# Side-chain replacements in a minibinder against a Pseudanabaena helix-turn-helix protein

The target was a helix-turn-helix domain protein from Pseudanabaena sp. PCC 7367: MISGPQSRAARGLLGISQMELAKAAGVSERAIVKFEAGKKKTQASTKMVIRMALESMGVEFIGDRGLQLKAGSDPESSP

The starting design was a 69-residue minibinder: MSDEEFFRRAMRAIGADRAQARFYRFLFRTMLRQYRGLPEAEIRRQFLEIVLADVANPPEPDPAPEFAQ

The predicted pose of the binder on its target:
Amino acid sequence: MISGPQSRAARGLLGISQMELAKAAGVSERAIVKFEAGKKKTQASTKMVIRMALESMGVEFIGDRGLQLKAGSDPESSP
Amino acid sequence: MSDEEFFRRAMRAIGADRAQARFYRFLFRTMLRQYRGLPEAEIRRQFLEIVLADVANPPEPDPAPEFAQ
């Protein structure tokens, strides 16, 4: 399942804010902030909607720790 | 069984309240749309695994709005 560091990295690749991700994922901005800060109370469902939002925006998750932009996405936002 | 009936049975089985059910419906519908290339049974299986993982790690009743503190 997606981790807090992966979420931060994905946002960097996409060039979006925590608020923009929250809106896309259907969760509060606070939920994103807590998740990325390492709060251990993040539910699997919350992690999944975050992952799906990032995937819909062009992030591809590779295994359990890798990620990249899909072909045809903007690679210059690479962290 | 229809996706709606499957969903409602899942929510009843875990005793989801209204806010939880609303969030899980968004999750399920998003999975059905985004992963439509997978077999329906696989999407349902993955959804249930996520829901059961939440039950095993219970935080607040509505994970979407963390505003109510």
């Amino acid at each position: 399942m997606i981790s807090g560091p992966q979420s931060r990295a994905a946002r960097g690749l996409l060039g979006i804010s925590q608020m923009e991700l929250a809106k896309a994922a259907g969760v509060s901005e606070r939920a994103i902030v807590k998740f990325e800060a390492g709060k251990k109370k993040t539910q699997a469902s919350t992690k999944m909607v975050i992952r799906m939002a990032l995937e819909s925006m062009g992030v591809e998750f590779i295994g359990d720790r890798g990620l990249q932009l899909k072909a045809g996405s903007d690679p210059e936002s690479s962290p | 069984m229809s996706d709606e009936e499957f969903f409602r049975r899942a929510m009843r089985a875990i005793g989801a309240d209204r806010a939880q059910a609303r969030f899980y419906r968004f999750l399920f519908r998003t999975m059905l749309r985004q992963y439509r290339g997978l077999p329906e049974a696989e999407i349902r299986r993955q959804f249930l695994e996520i829901v059961l993982a939440d039950v095993a790690n219970p935080p607040e009743p509505d994970p979407a709005p963390e505003f109510a503190q």

The site centred on a target helix presenting Ala44, Ser45, Met48, Val49, Met52 and Glu55, flanked by the loops Gly26–Ser28 and Lys41–Gln43. The binder laid its second helix along this largely nonpolar surface, while its third helix met the target around Ala44 and Ser45.

All structures and binding outcomes here were computed, and none was measured. Each round made one or more replacements in the incumbent, the best design up to that point.

## Round 1: Asp54Glu

Asp54, in the binder's third helix, rested against target Gln43 and hydrogen-bonded to the Ala44 and Ser45 backbone and the Ser45 hydroxyl. With Asp54Glu, predicted binding weakened sharply.

The variant could not be placed reliably on the target. Aspartate probably capped the start of the target helix, a job for which an extra methylene may be awkward.

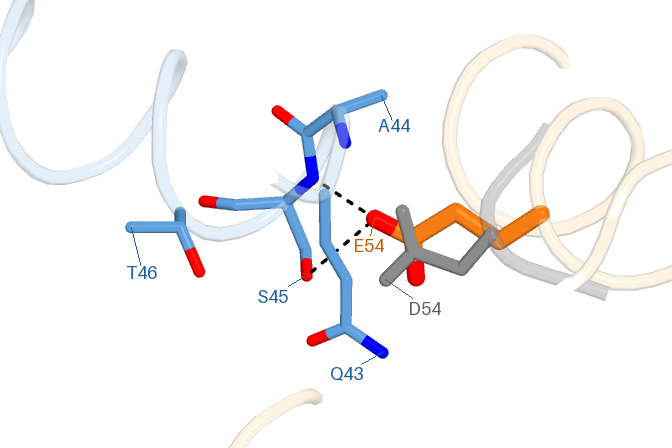
Asp54Glu beside target Gln43 to Thr46, with the old side chain gray, the new one orange and target residues blue. Here and below, any dashes link polar atoms that lie close in one sampled model; a bond that most other predictions lack is treated as absent in the text.

## Round 2: Asp62Glu/Pro63Phe

Neither Asp62 nor Pro63, in the binder's C-terminal loop, had a lasting contact with the target. The model suggested that Asp62Glu/Pro63Phe left affinity higher than before, and the variant became the incumbent.

Glu62 paired its backbone with target Ser28, touched Ala31 and hydrogen-bonded to Thr46, while Phe63 only grazed Gly26–Ser28. Binder Ala64 also gained a backbone hydrogen bond to target Gly26. The loop seemed to have become a second point of attachment, though neither replacement could be credited alone.

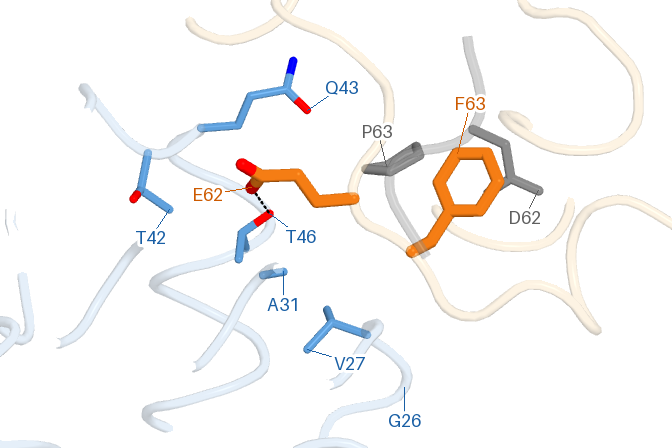
Asp62Glu/Pro63Phe near target Gly26, Val27, Ala31 and Thr46, with the old binder superposed on the new pose.

## Round 3: Phe23Met/Glu62Tyr

Phe23, in the binder's second helix, lay against target Val27 and Val49, and Glu62 held Ser28, Ala31 and Thr46. Variant Phe23Met/Glu62Tyr behaved in the model as a severely compromised binder.

Met23 merely brushed target Ser45, and Tyr62 lay against Lys40. Binder Asn57 gained a hydrogen bond to target Lys41, but Ala64 let go of Gly26 and Val27. Both thinner packing and a displaced loop could have contributed.

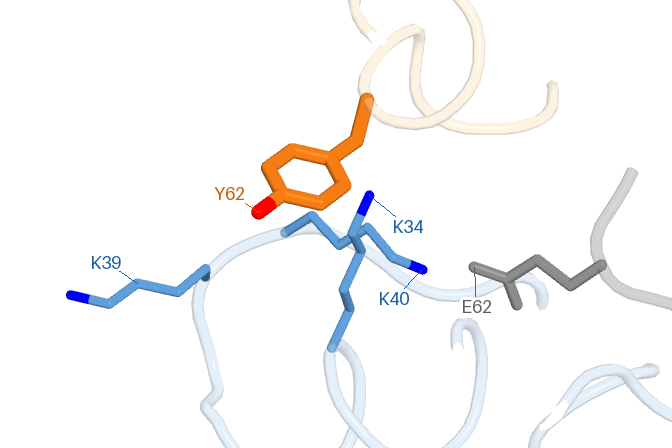
Glu62Tyr near target Lys34, Lys39 and Lys40, with the old binder superposed on the new pose.

## Round 4: Phe23Tyr

This replacement added a hydroxyl to the binder ring that sat on target Val27 and Val49. The predicted effect of Phe23Tyr on binding was negative.

Tyr23 kept Val49 and hydrogen-bonded to the target's Ser45 backbone, but lost Val27. The new bond may not have repaid the cost of taking a hydroxyl out of water.

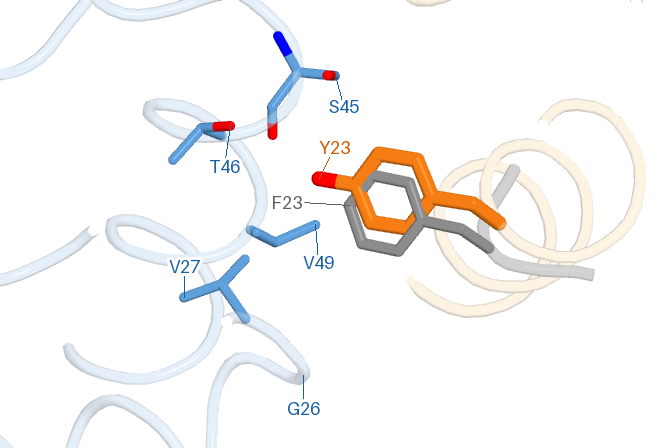
Phe23Tyr among target Gly26, Val27, Ser45, Thr46 and Val49.

## Round 5: Leu27Trp

Binder Leu27 sat mid-interface on the second helix, against target Ser45, Met48 and Val49. With Leu27Trp, computed binding fell steeply.

No dependable pose emerged, so there were no new contacts to read. The indole was probably too bulky for the space between the helices.

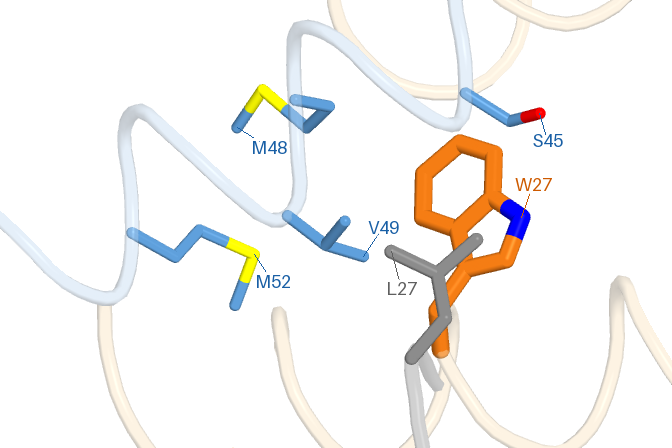
Leu27Trp facing target Ser45, Met48, Val49 and Met52.

## Round 6: Thr30Ile/Phe67Tyr

Thr30, in the binder's second helix, touched target Met52, and Phe67, near the binder's C terminus, touched Gly26. The model put affinity lower after Thr30Ile/Phe67Tyr.

Ile30 reached both Val49 and Met52, but Tyr67 had no settled partner, and binder Glu62 lost target Ser28 and Ala31. A loosened loop may have outweighed the added packing, though the replacements were not tested apart.

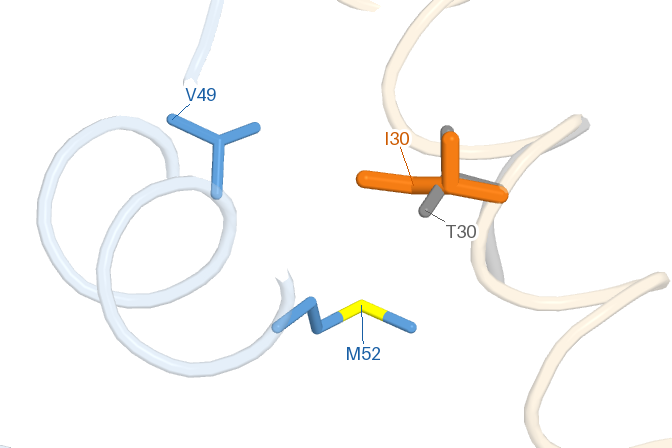
Thr30Ile beside target Val49 and Met52.

## Round 7: Phe23Val/Ile50Met

Binder Phe23 covered target Val27 and Val49, while Ile50, in the third helix, met Ala44, Ser45 and Met48. Variant Phe23Val/Ile50Met was predicted to be a much poorer binder.

Met50 kept the same partners, whereas Val23 fell out of contact and binder Phe26 lost target Ala25 and Val49. That pointed to the short valine as the cause, without clearing Met50.

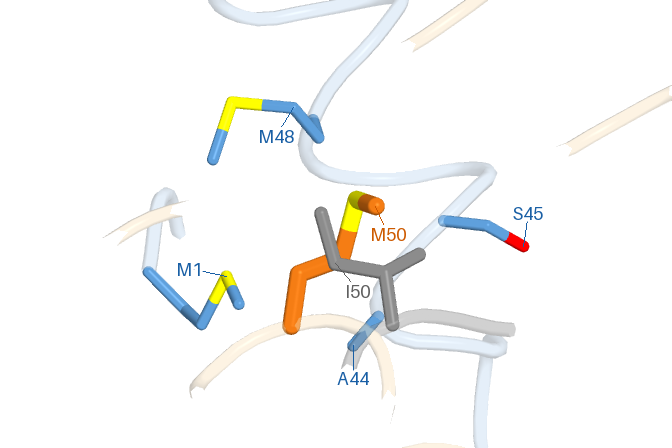
Ile50Met with target Met1, Ala44, Ser45 and Met48.

## Round 8: Asp54Tyr/Asn57Phe

Binder Asp54 hydrogen-bonded to target Ala44 and Ser45, and Asn57, in the following loop, skimmed Lys41 and Gln43. The computed effect of Asp54Tyr/Asn57Phe on binding was strongly negative.

The model found no convincing arrangement of the complex. Trading a compact hydrogen-bond acceptor for a large ring at 54 was a plausible cause, although Phe57 may have contributed.

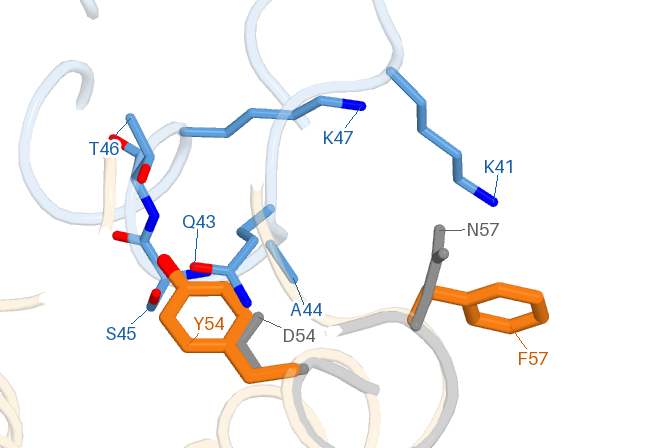
Asp54Tyr/Asn57Phe laid onto the earlier design's pose, near target Lys41 and Gln43 to Lys47.

## Round 9: Pro59Gln

Pro59, in the binder's loop, leaned on target Gln43. With Pro59Gln, predicted binding improved greatly, and this variant, still carrying Glu62 and Phe63, became the incumbent.

Gln59 kept that contact and added a hydrogen bond to the target's Lys41 backbone. Binder Asn57 now bonded to Gln43 through its own backbone, and Glu62 also settled against Gln43. Glutamine can donate hydrogen bonds and frees the backbone from proline's ring, which probably let the loop fit more closely.

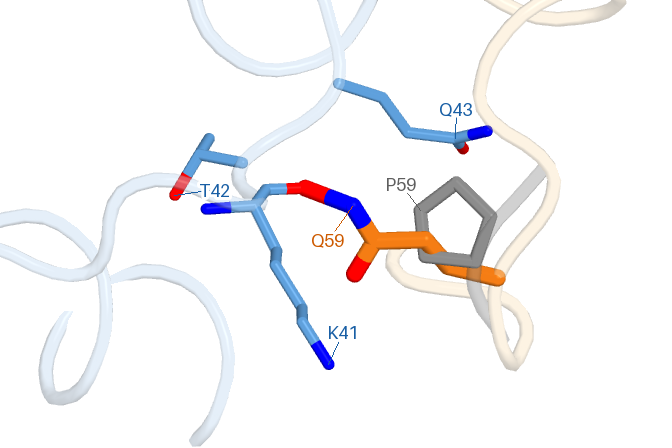
Pro59Gln alongside target Lys41, Thr42 and Gln43.

## Round 10: Phe26Tyr

Phe26, in the binder's second helix, lay on target Ala25 and Val49. The model suggested that Phe26Tyr left affinity about where it was, so the incumbent stayed.

Tyr26 retained the packing, added Gly26 and hydrogen-bonded to the target backbone at Ala24 and Ala25. Those bonds may simply have replaced bonds to water.

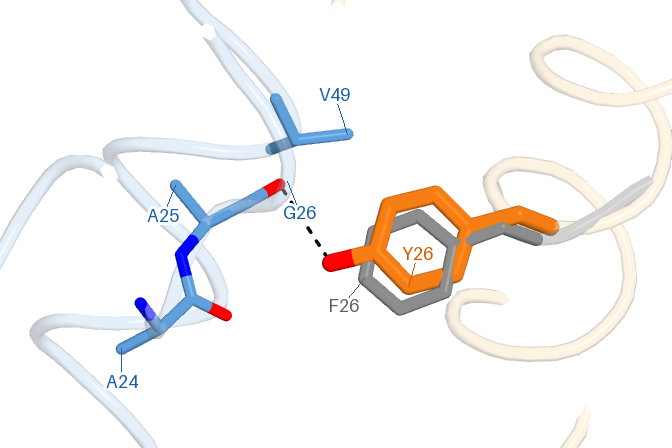
Phe26Tyr beside target Ala24, Ala25, Gly26 and Val49.

## Round 11: Phe23Leu

In this incumbent, binder Phe23 rested on target Ser45 and Val49. Variant Phe23Leu behaved as a far weaker binder in the prediction.

Leu23 scarcely reached Ser45, and binder Glu62 lost its hydrogen bonds to target Gln43 and Thr46. Hydrophobicity alone seemed insufficient without the reach and flat face of the ring.

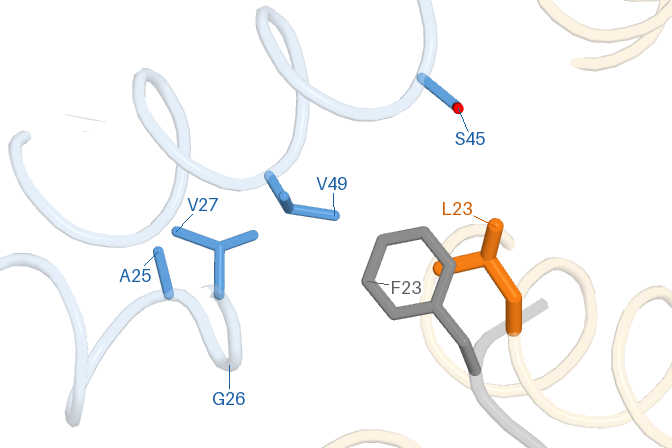
Phe23Leu among target Ala25 to Val27, Ser45 and Val49.

## Round 12: Gln34Arg/Pro58Met

Gln34, in the binder's second helix, touched target Met52 and hydrogen-bonded to its backbone, while loop residue Pro58 grazed Gln43. The modelled effect of Gln34Arg/Pro58Met on binding was negative.

Arg34 exchanged that bond for a salt bridge with target Glu55, but came close to the likewise positive Lys70. Met58 stayed peripheral, and binder Asn57 and Gln59 lost their hydrogen bonds to the target. Either repulsion or the disturbed loop could have outweighed the salt bridge.

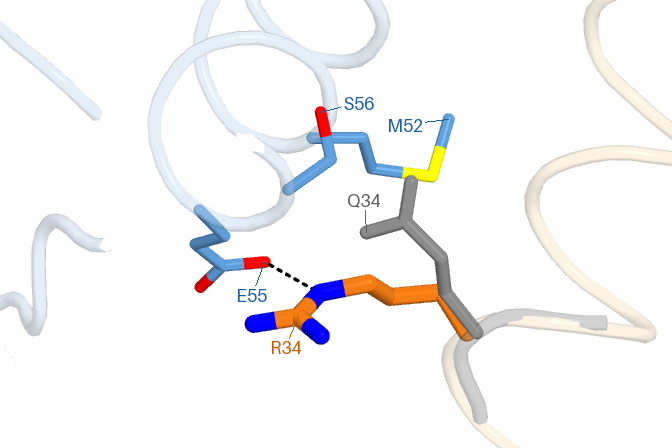
Gln34Arg near target Met52, Glu55 and Ser56.

## Round 13: Ala53Pro

Ala53, in the binder's third helix, made only glancing contact with target Ala44. With Ala53Pro, modelled binding weakened greatly.

Pro53 had no persistent contact, binder Asp54 lost its packing against target Ser45, and Glu62 left Gln43. Proline lacks the amide hydrogen a helix needs, so it probably distorted this segment.

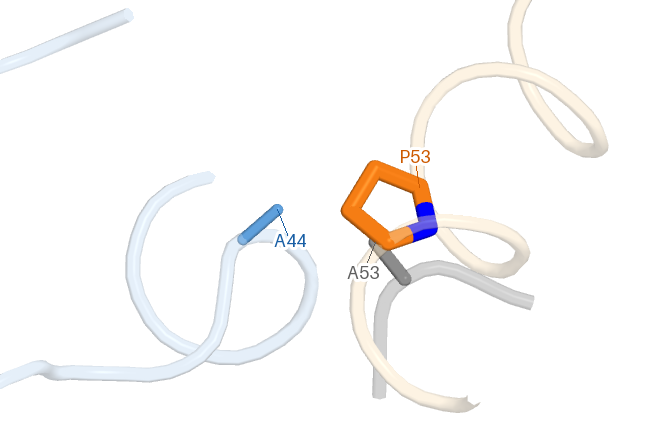
Ala53Pro opposite target Ala44.

## Round 14: Gln34Val/Asp54Thr

Binder Gln34 bonded to the target backbone at Met52, and Asp54 did so at Ala44 and Ser45. The model indicated lower affinity after Gln34Val/Asp54Thr.

Val34 still touched Met52 but could not bond to it, and Thr54 held Ser45 while losing Ala44. Giving up a hydrogen bond at each end of the helical patch likely explained the decline, in unknown shares.

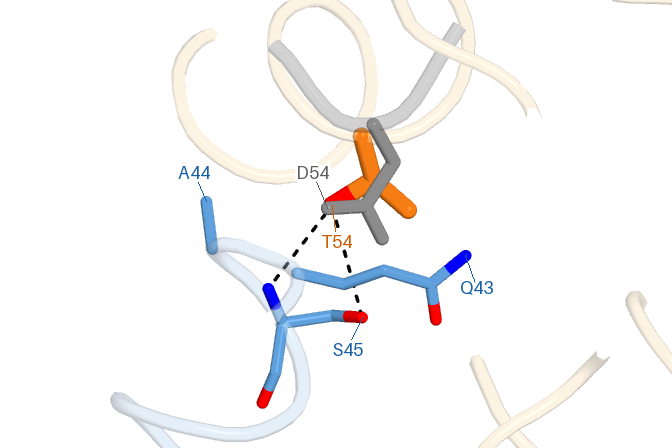
Asp54Thr beside target Gln43, Ala44 and Ser45.

## Round 15: Phe23His

Here a smaller, polar ring replaced the binder phenyl that lay on target Ser45 and Val49. Variant Phe23His was computed to be a badly compromised binder.

His23 hydrogen-bonded to Ser45 but lost Val49, and binder Asn57 and Glu62 released target Gln43. As with tyrosine, a polar bond seemed a poor substitute for nonpolar packing.

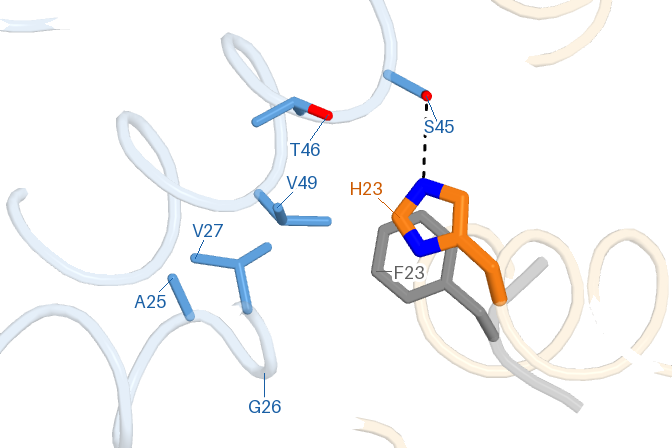
Phe23His among target Ala25 to Val27, Ser45, Thr46 and Val49.

## Round 16: Phe26Met/Asp54Glu

Binder Phe26 covered target Ala25 and Val49, and Asp54 engaged Gln43, Ala44 and Ser45. The expected effect of Phe26Met/Asp54Glu on binding was negative.

Met26 lost Ala25. Unlike in round 1, Glu54 reproduced the aspartate's contacts, perhaps because the loop now helped hold the pose. However, binder Asn57 and Gln59 lost their hydrogen bonds to the target, so the longer side chain may have fitted at their expense. Its share could not be separated from that of Met26.

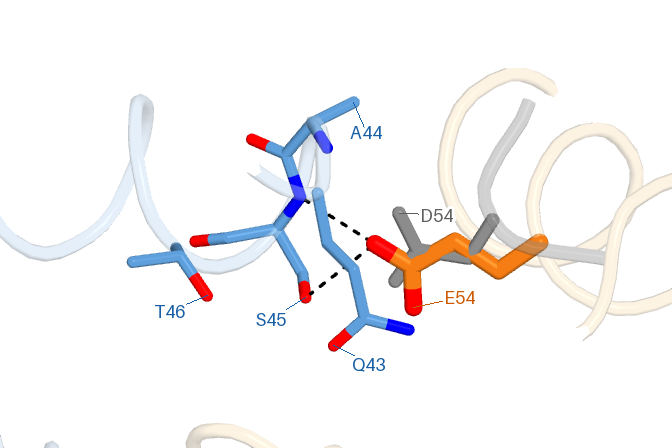
Asp54Glu facing target Gln43, Ala44, Ser45 and Thr46.

## Round 17: Asn57Tyr/Glu62Thr

In the binder's loop, the Asn57 backbone bonded to target Gln43, and Glu62 spanned Ser28, Ala31, Thr42, Gln43 and Thr46. With Asn57Tyr/Glu62Thr, predicted binding dropped sharply.

Tyr57 lay against Lys41 instead, and the shorter Thr62 kept Ser28, Ala31 and Thr46 but missed Thr42 and Gln43. Both positions had thus released Gln43, which probably slackened the loop's hold.

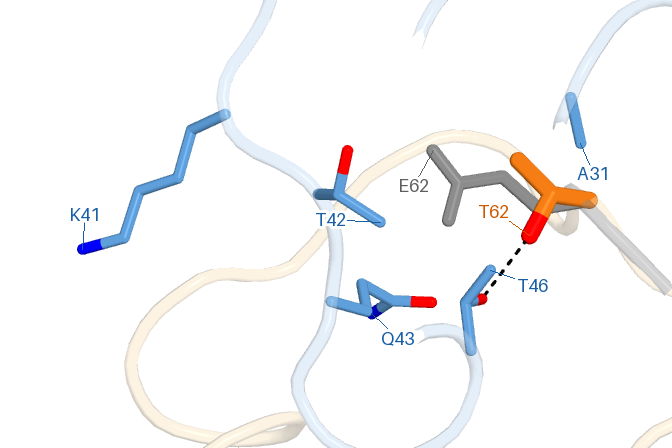
Glu62Thr near target Ala31, Lys41 to Gln43 and Thr46.

## The final design and what the target wants

The best design came from round 9, carried Pro59Gln/Asp62Glu/Pro63Phe and was predicted to bind far better than the start, with a confidently modelled interface.

Its sequence was: MSDEEFFRRAMRAIGADRAQARFYRFLFRTMLRQYRGLPEAEIRRQFLEIVLADVANPQEPEFAPEFAQ

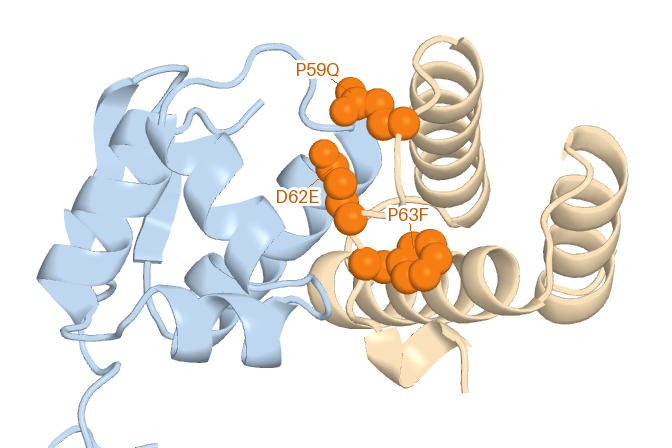
The final complex, with the target pale blue, the binder pale orange and the side chains of Pro59Gln/Asp62Glu/Pro63Phe as orange spheres.

The predictions favored a largely nonpolar core, with binder Phe23, Phe26, Leu27, Met31, Tyr35 and Ile50 covering target Met48, Val49 and Met52. Position 23 preferred phenylalanine to every alternative tried, whereas 26 also accepted tyrosine.

Around that core, they favored polar side chains that reached the target's backbone: Gln34 at Met52, a short Asp54 at Ala44 and Ser45, Gln59 at Lys41, and a long Glu62 at Gln43. Both gains came from the binder's C-terminal loop, one from Gln59 alone and one from Glu62 together with Phe63.

They disfavored smaller or more polar residues at 23, tryptophan at 27 and proline within the third helix. New hydrogen bonds or salt bridges brought no predicted benefit in variants that also lost core packing or loosened the loop's hold on target Gln43.